The target is a universal stress protein from Halobacteriales.

Target sequence: MDASGRPVATGLLVYRYRTNVYHVALPIAPEDAYVEEKVAAVVGLPHATDAVRVTLVHVAESGTDVASVPAVADALAQFDAADVAAETVRGEGRPSEALLEAAAERDADCICVAGRDRSPAGKRQLTPGSQQILLTADRPVLVAGSVEADRGADHV

Starting binder: DKDYKYPFYIEFPKKEAEFMKKLVKEVFGDKADEVAKKAKLKYEKDGLEVLPAKGFSNLSEEEREKMSLIMMFVRLGYKPILDYLKER

All structures and outcomes below come from a structural model and remain unverified by experiment.

## Mutant 1: Tyr9→Lys

Binder Tyr9, in the first strand, packs against target Arg124 and Val143 and pairs with the latter's backbone. Lysine here is predicted to strengthen binding, and this mutant becomes the template, the design that receives the next edit.

Lys9 keeps the Val143 contacts but gives up Arg124. The binder shifts, bringing its Pro7, Phe8 and Tyr84 against target Ala40, Leu45 and Leu12, respectively. The gain may owe more to this repositioning than to lysine itself.

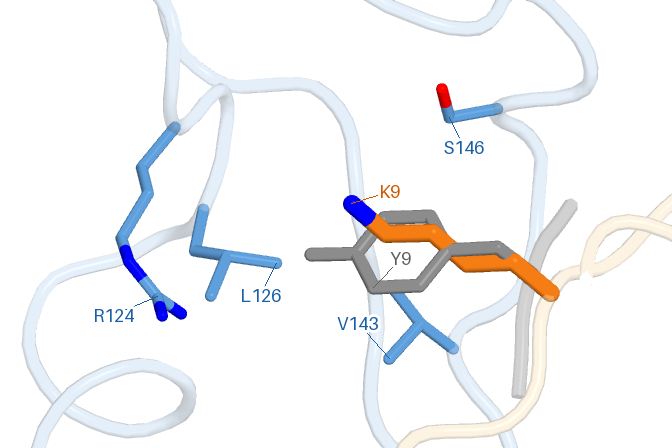
Tyr9→Lys near target Arg124 and Val143, with the old side chain gray, the new one orange and target residues blue. The close-ups each come from a single predicted structure, whose polar contacts are dashed; the description keeps to bonds found in a majority of the models.

## Mutant 2: Tyr6→Gln

Tyr6, in the binder's opening loop, only grazes target Gly44 and Val147. With glutamine, predicted affinity is much lower.

Gln6 finds no lasting partner, and the binder moves, losing its newly gained packing. Perhaps the aromatic ring steadies the loop.

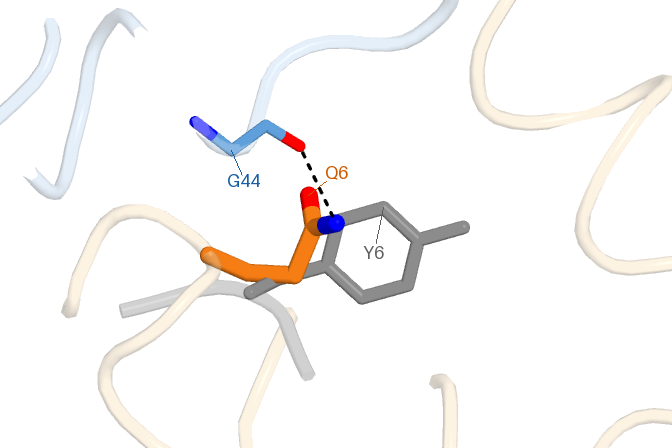
Tyr6→Gln beside target Gly44.

## Mutant 3: Leu51→Asn/Arg75→Lys

Binder loop residue Leu51 has no regular partner. Arg75, in the fourth helix, forms a salt bridge with target Asp107 and lies against Asp109, Pro140 and the like-charged Arg139. The pair is strongly disfavored by the calculation.

No reliable binding arrangement emerges. Lysine keeps the charge but lacks arginine's broad hydrogen-bonding tip, a plausible cause, although either edit could be responsible.

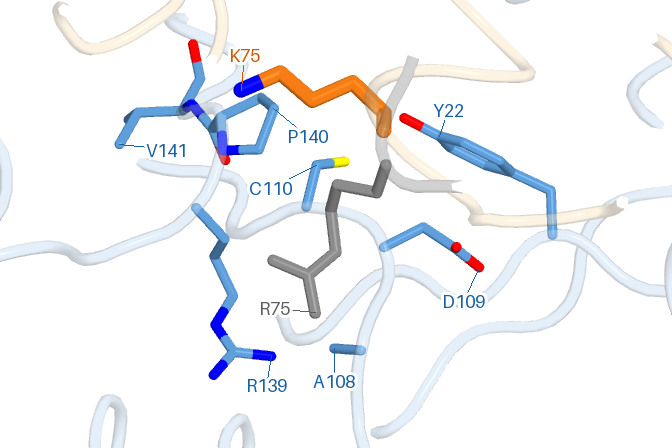
Arg75→Lys overlaid on the template's pose, near target Asp109, Arg139 and Pro140.

## Mutant 4: Pro7→Leu

The binder's Pro7 rests on target Ala40 and makes a backbone hydrogen bond with Gly145. Leucine is predicted to weaken binding sharply.

The model cannot place this mutant with confidence. A branched, hydrophobic side chain may fit this stretch of loop poorly.

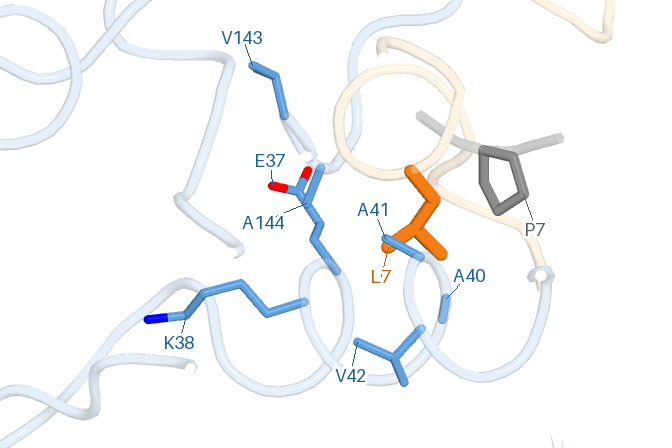
Pro7→Leu overlaid on the template's pose, near target Ala40 and Ala41.

## Mutant 5: Phe73→Met

Phe73, in the binder's fourth helix, leans on target Tyr22. The methionine mutant underperforms badly in silico.

Met73 meets target Pro46 instead, and the displaced binder loses packing on target Ala40, Leu45 and Leu134. The aromatic contact may help hold this template in position.

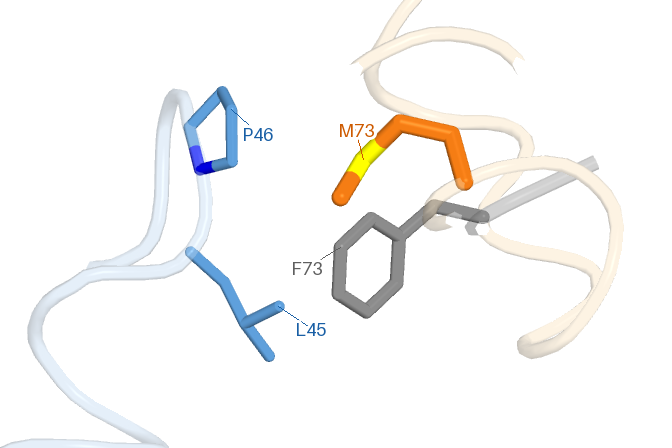
Phe73→Met near target Leu45 and Pro46, with the old binder overlaid on the new pose.

## Mutant 6: Glu16→Phe

From the binder's first helix, Glu16 touches target Pro140. Phenylalanine is predicted to diminish binding greatly.

The binder's placement becomes uncertain. Aromatic rings often stack well on proline, but this one may be too bulky for the site.

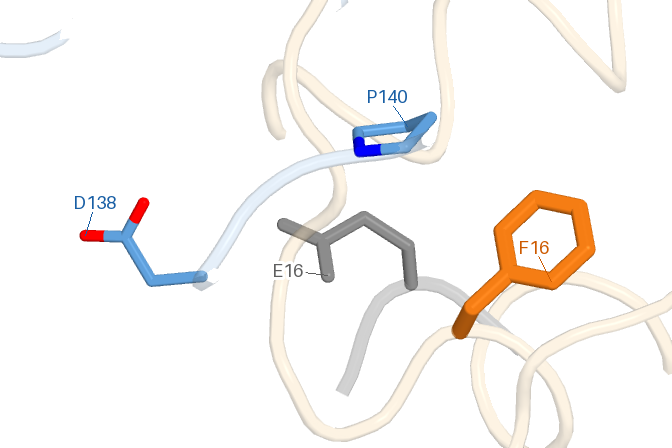
Glu16→Phe overlaid on the template's pose, near target Asp138 and Pro140.

## Mutant 7: Glu49→Ala

Glu49, in the binder's third strand, formed a salt bridge with target Arg124 in the starting design but has no steady partner in the template. Predicted affinity is lower with alanine.

Ala49 also stays clear of the target, while a shift separates binder Tyr84 from target Leu12. The effect appears indirect.

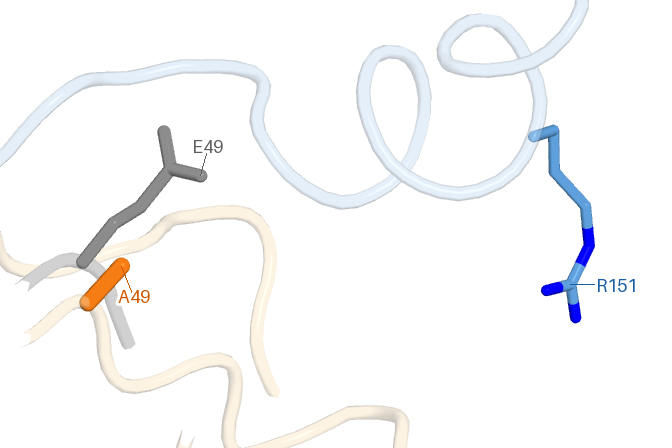
Glu49→Ala with target Arg151.

## Mutant 8: Lys9→Tyr/Phe73→Glu

Binder Lys9 packs and pairs with target Val143, while binder Phe73 contacts target Tyr22. The calculation heavily disfavors this combination.

It yields no dependable pose. Since tyrosine is the original residue at position 9, suspicion falls on exchanging the Phe73 ring for a charge, though neither edit is isolated here.

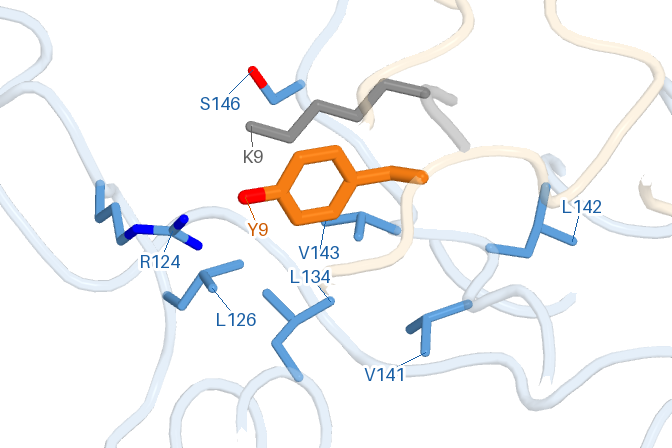
Lys9→Tyr overlaid on the template's pose, near target Arg124 and Val143.

## Mutant 9: Leu76→Tyr

Leu76, in the binder's fourth helix, has no consistent target contact in the template. Tyrosine is predicted to weaken binding substantially.

The model settles on no convincing complex. The larger ring might crowd its surroundings, but the contacts offer no explanation.

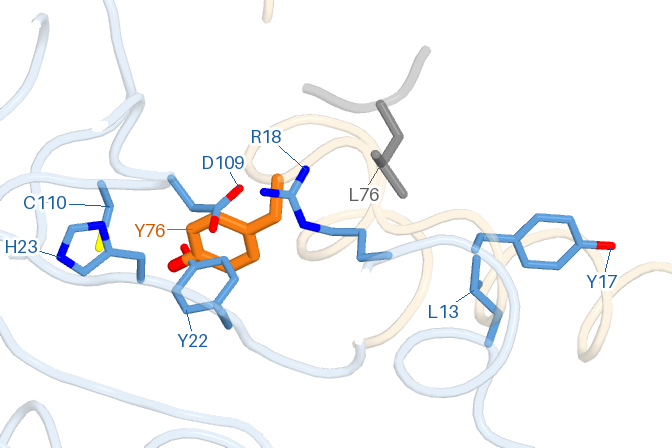
Leu76→Tyr overlaid on the template's pose, near target Tyr17, Arg18 and Tyr22.

## Mutant 10: Met72→Tyr

Met72, on the same binder helix, packs against target Tyr22 and Pro46. Predicted affinity is far lower with tyrosine.

The binding geometry is left unresolved. Flexible methionine can probably mold itself to these rings in a way that rigid tyrosine cannot.

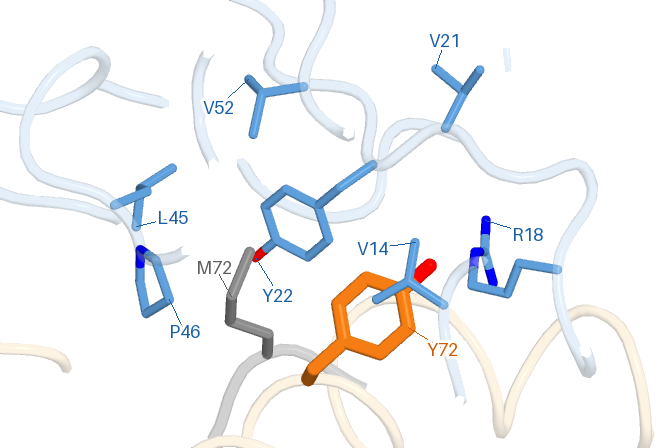
Met72→Tyr overlaid on the template's pose, near target Tyr22 and Pro46.

## Mutant 11: Leu51→Arg

The binder's Leu51 sits in a loop without a stable target contact. The arginine mutant outperforms the template in silico and replaces it.

Arg51 lies near target Arg124, a pairing of like charges that does not explain the gain. Attraction to the target's acidic tail is conceivable, but no salt bridge appears.

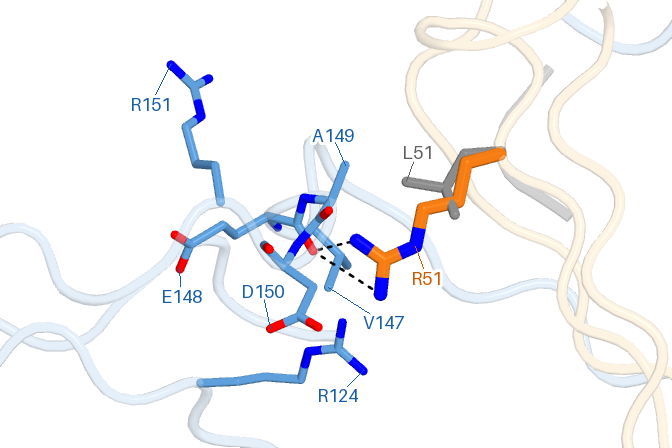
Leu51→Arg near target Arg124, Glu148 and Asp150.

## Mutant 12: Pro7→Arg/Leu69→Met

Binder Pro7 contacts target Ala40 and the Gly145 backbone, whereas Leu69, in the fourth helix, has no steady partner. Predicted affinity is essentially unchanged, so the template stays.

Arg7 retains the backbone bond, and Met69 remains unengaged. As the pose shifts, binder Tyr4 takes over the packing on target Ala40, possibly compensating for the missing proline.

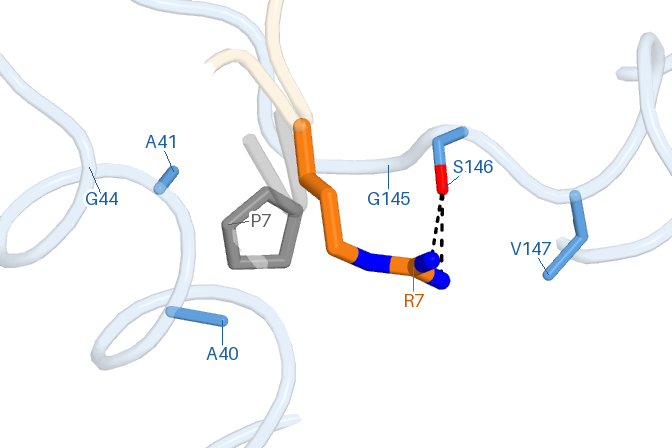
Pro7→Arg near target Ala40 and Gly145.

## Mutant 13: Pro7→Asn/Lys9→Tyr

Binder Pro7 again starts on target Ala40 and Gly145. Binder Lys9 pairs with target Val143, packs on it and Val147, and sits near the like-charged Arg124. Together the edits are predicted to boost binding, and both enter the template.

Asn7 touches target Gly145 and hydrogen-bonds to the Ser146 backbone, while Tyr9 keeps the Val143 contacts. The binder shifts off target Leu45, and its Glu16 leaves target Pro140, but its Tyr4 now packs on target Glu36 and Glu37, hydrogen-bonding to Glu36. Better loop anchoring and relief of charge repulsion could both contribute. Tyrosine fared worse than lysine earlier, so its value probably depends on context.

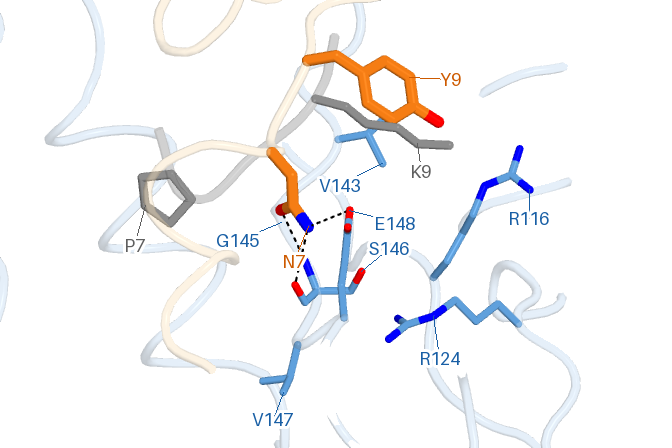
Pro7→Asn/Lys9→Tyr near target Arg124, Val143, Gly145 and Ser146.

## Mutant 14: Phe8→Thr/Pro80→Ile

Binder Phe8, just before the first strand, nestles among target Ala41, Gly44, Leu142 and Ala144. Pro80, in the fifth helix, has no regular partner. This mutant underperforms by a wide margin in silico.

Thr8 reaches only Ala41, Ile80 gains nothing, and binder Tyr4 and Asn7 lose contacts around target Gly145. Threonine probably underfills this nonpolar patch, although replacing proline could also disturb the helix.

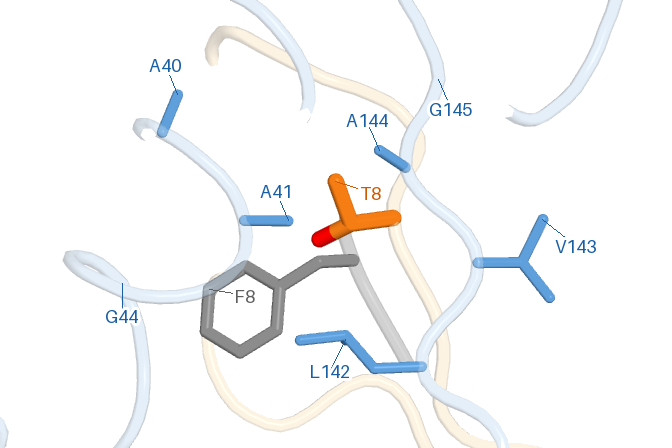
Phe8→Thr among target Ala41, Gly44, Leu142 and Ala144.

## Mutant 15: Glu11→Tyr/Glu65→His

In the binder's first strand, Glu11 packs on target Leu134 and pairs with the Val141 backbone. Glu65, in the fourth helix, hydrogen-bonds to target His47. The edits are predicted to diminish binding markedly.

Tyr11 preserves its predecessor's contacts, but His65 lets go of His47. The shifted binder gains contacts with target Arg124, Pro140 and Gly145, while its Tyr4 leaves target Glu36 and Glu37. The lost hydrogen bonds may matter, but the edits cannot be judged separately.

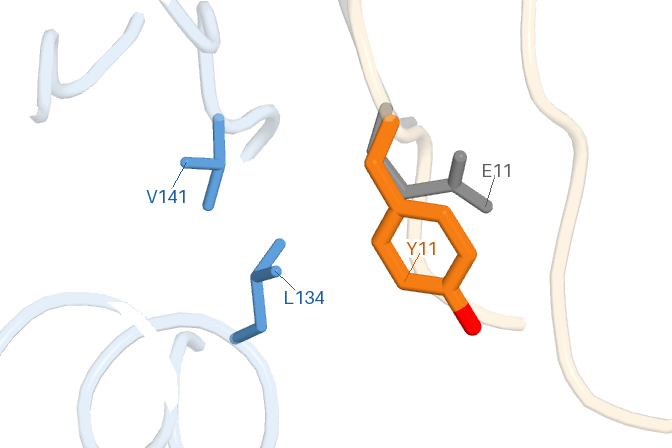
Glu11→Tyr beside target Leu134 and Val141.

## Mutant 16: Leu69→Ile/Phe73→Asn

In this template, neither Leu69 nor Phe73 of the binder's fourth helix touches the target consistently. The calculation finds little difference, and the template is retained.

Neither replacement engages the target, and binder Asn7 loses its contacts with target Gly145 and Ser146. Phe73 seems dispensable once it no longer meets target Tyr22.

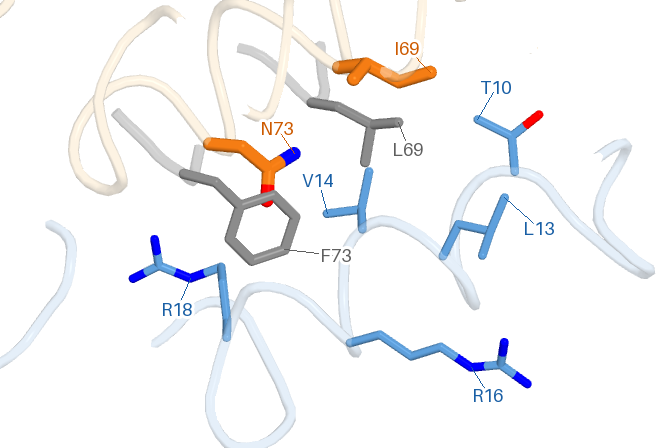
Leu69→Ile/Phe73→Asn near target Leu13, Val14 and Arg16.

## What the target wants

Mutant 13 is the best design, with a confidently modelled interface and much higher predicted affinity than the starting binder. It differs from the start only by Pro7→Asn/Leu51→Arg.

Final binder: DKDYKYNFYIEFPKKEAEFMKKLVKEVFGDKADEVAKKAKLKYEKDGLEVRPAKGFSNLSEEEREKMSLIMMFVRLGYKPILDYLKER

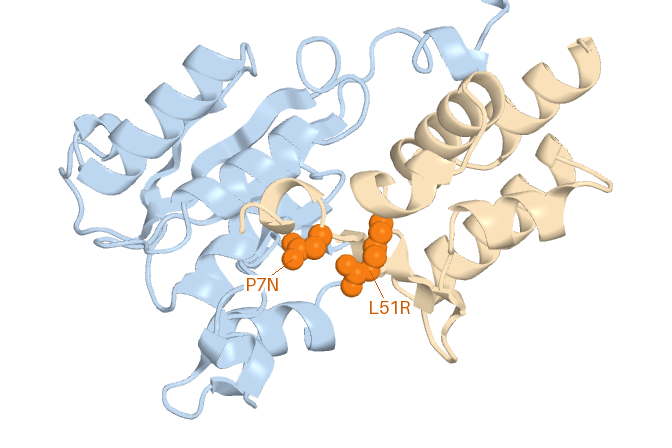
The final complex, with the target pale blue, the binder pale orange and the changed side chains as orange spheres.

The predictions favor a binder strand whose residues 9 and 11 pair with the backbone of target Val143 and Val141, with Ile10, Phe12 and Pro13 providing nonpolar packing on target Leu142 and Pro140. In the preceding loop, they favor aromatic Tyr4 against target Glu36 and Glu37, a ring at position 6, a polar residue such as asparagine at 7, and a large hydrophobic group at 8.

The binder's fourth helix supplies the other main anchor, where the modelled preference is for flexible Met72 on target Tyr22 and Pro46, Glu65 facing target His47, and Arg75 bridging to target Asp107. The evidence for positions 8, 65 and 75 comes from paired edits. Arginine is also favored at 51, for unclear reasons.

The calculations argue against leucine at binder position 7, aromatic replacements at 16, 72 and 76, alanine at 49, and removing the Phe73 ring while it touches target Tyr22. Even a residue with little direct contact can influence how the modelled binder sits.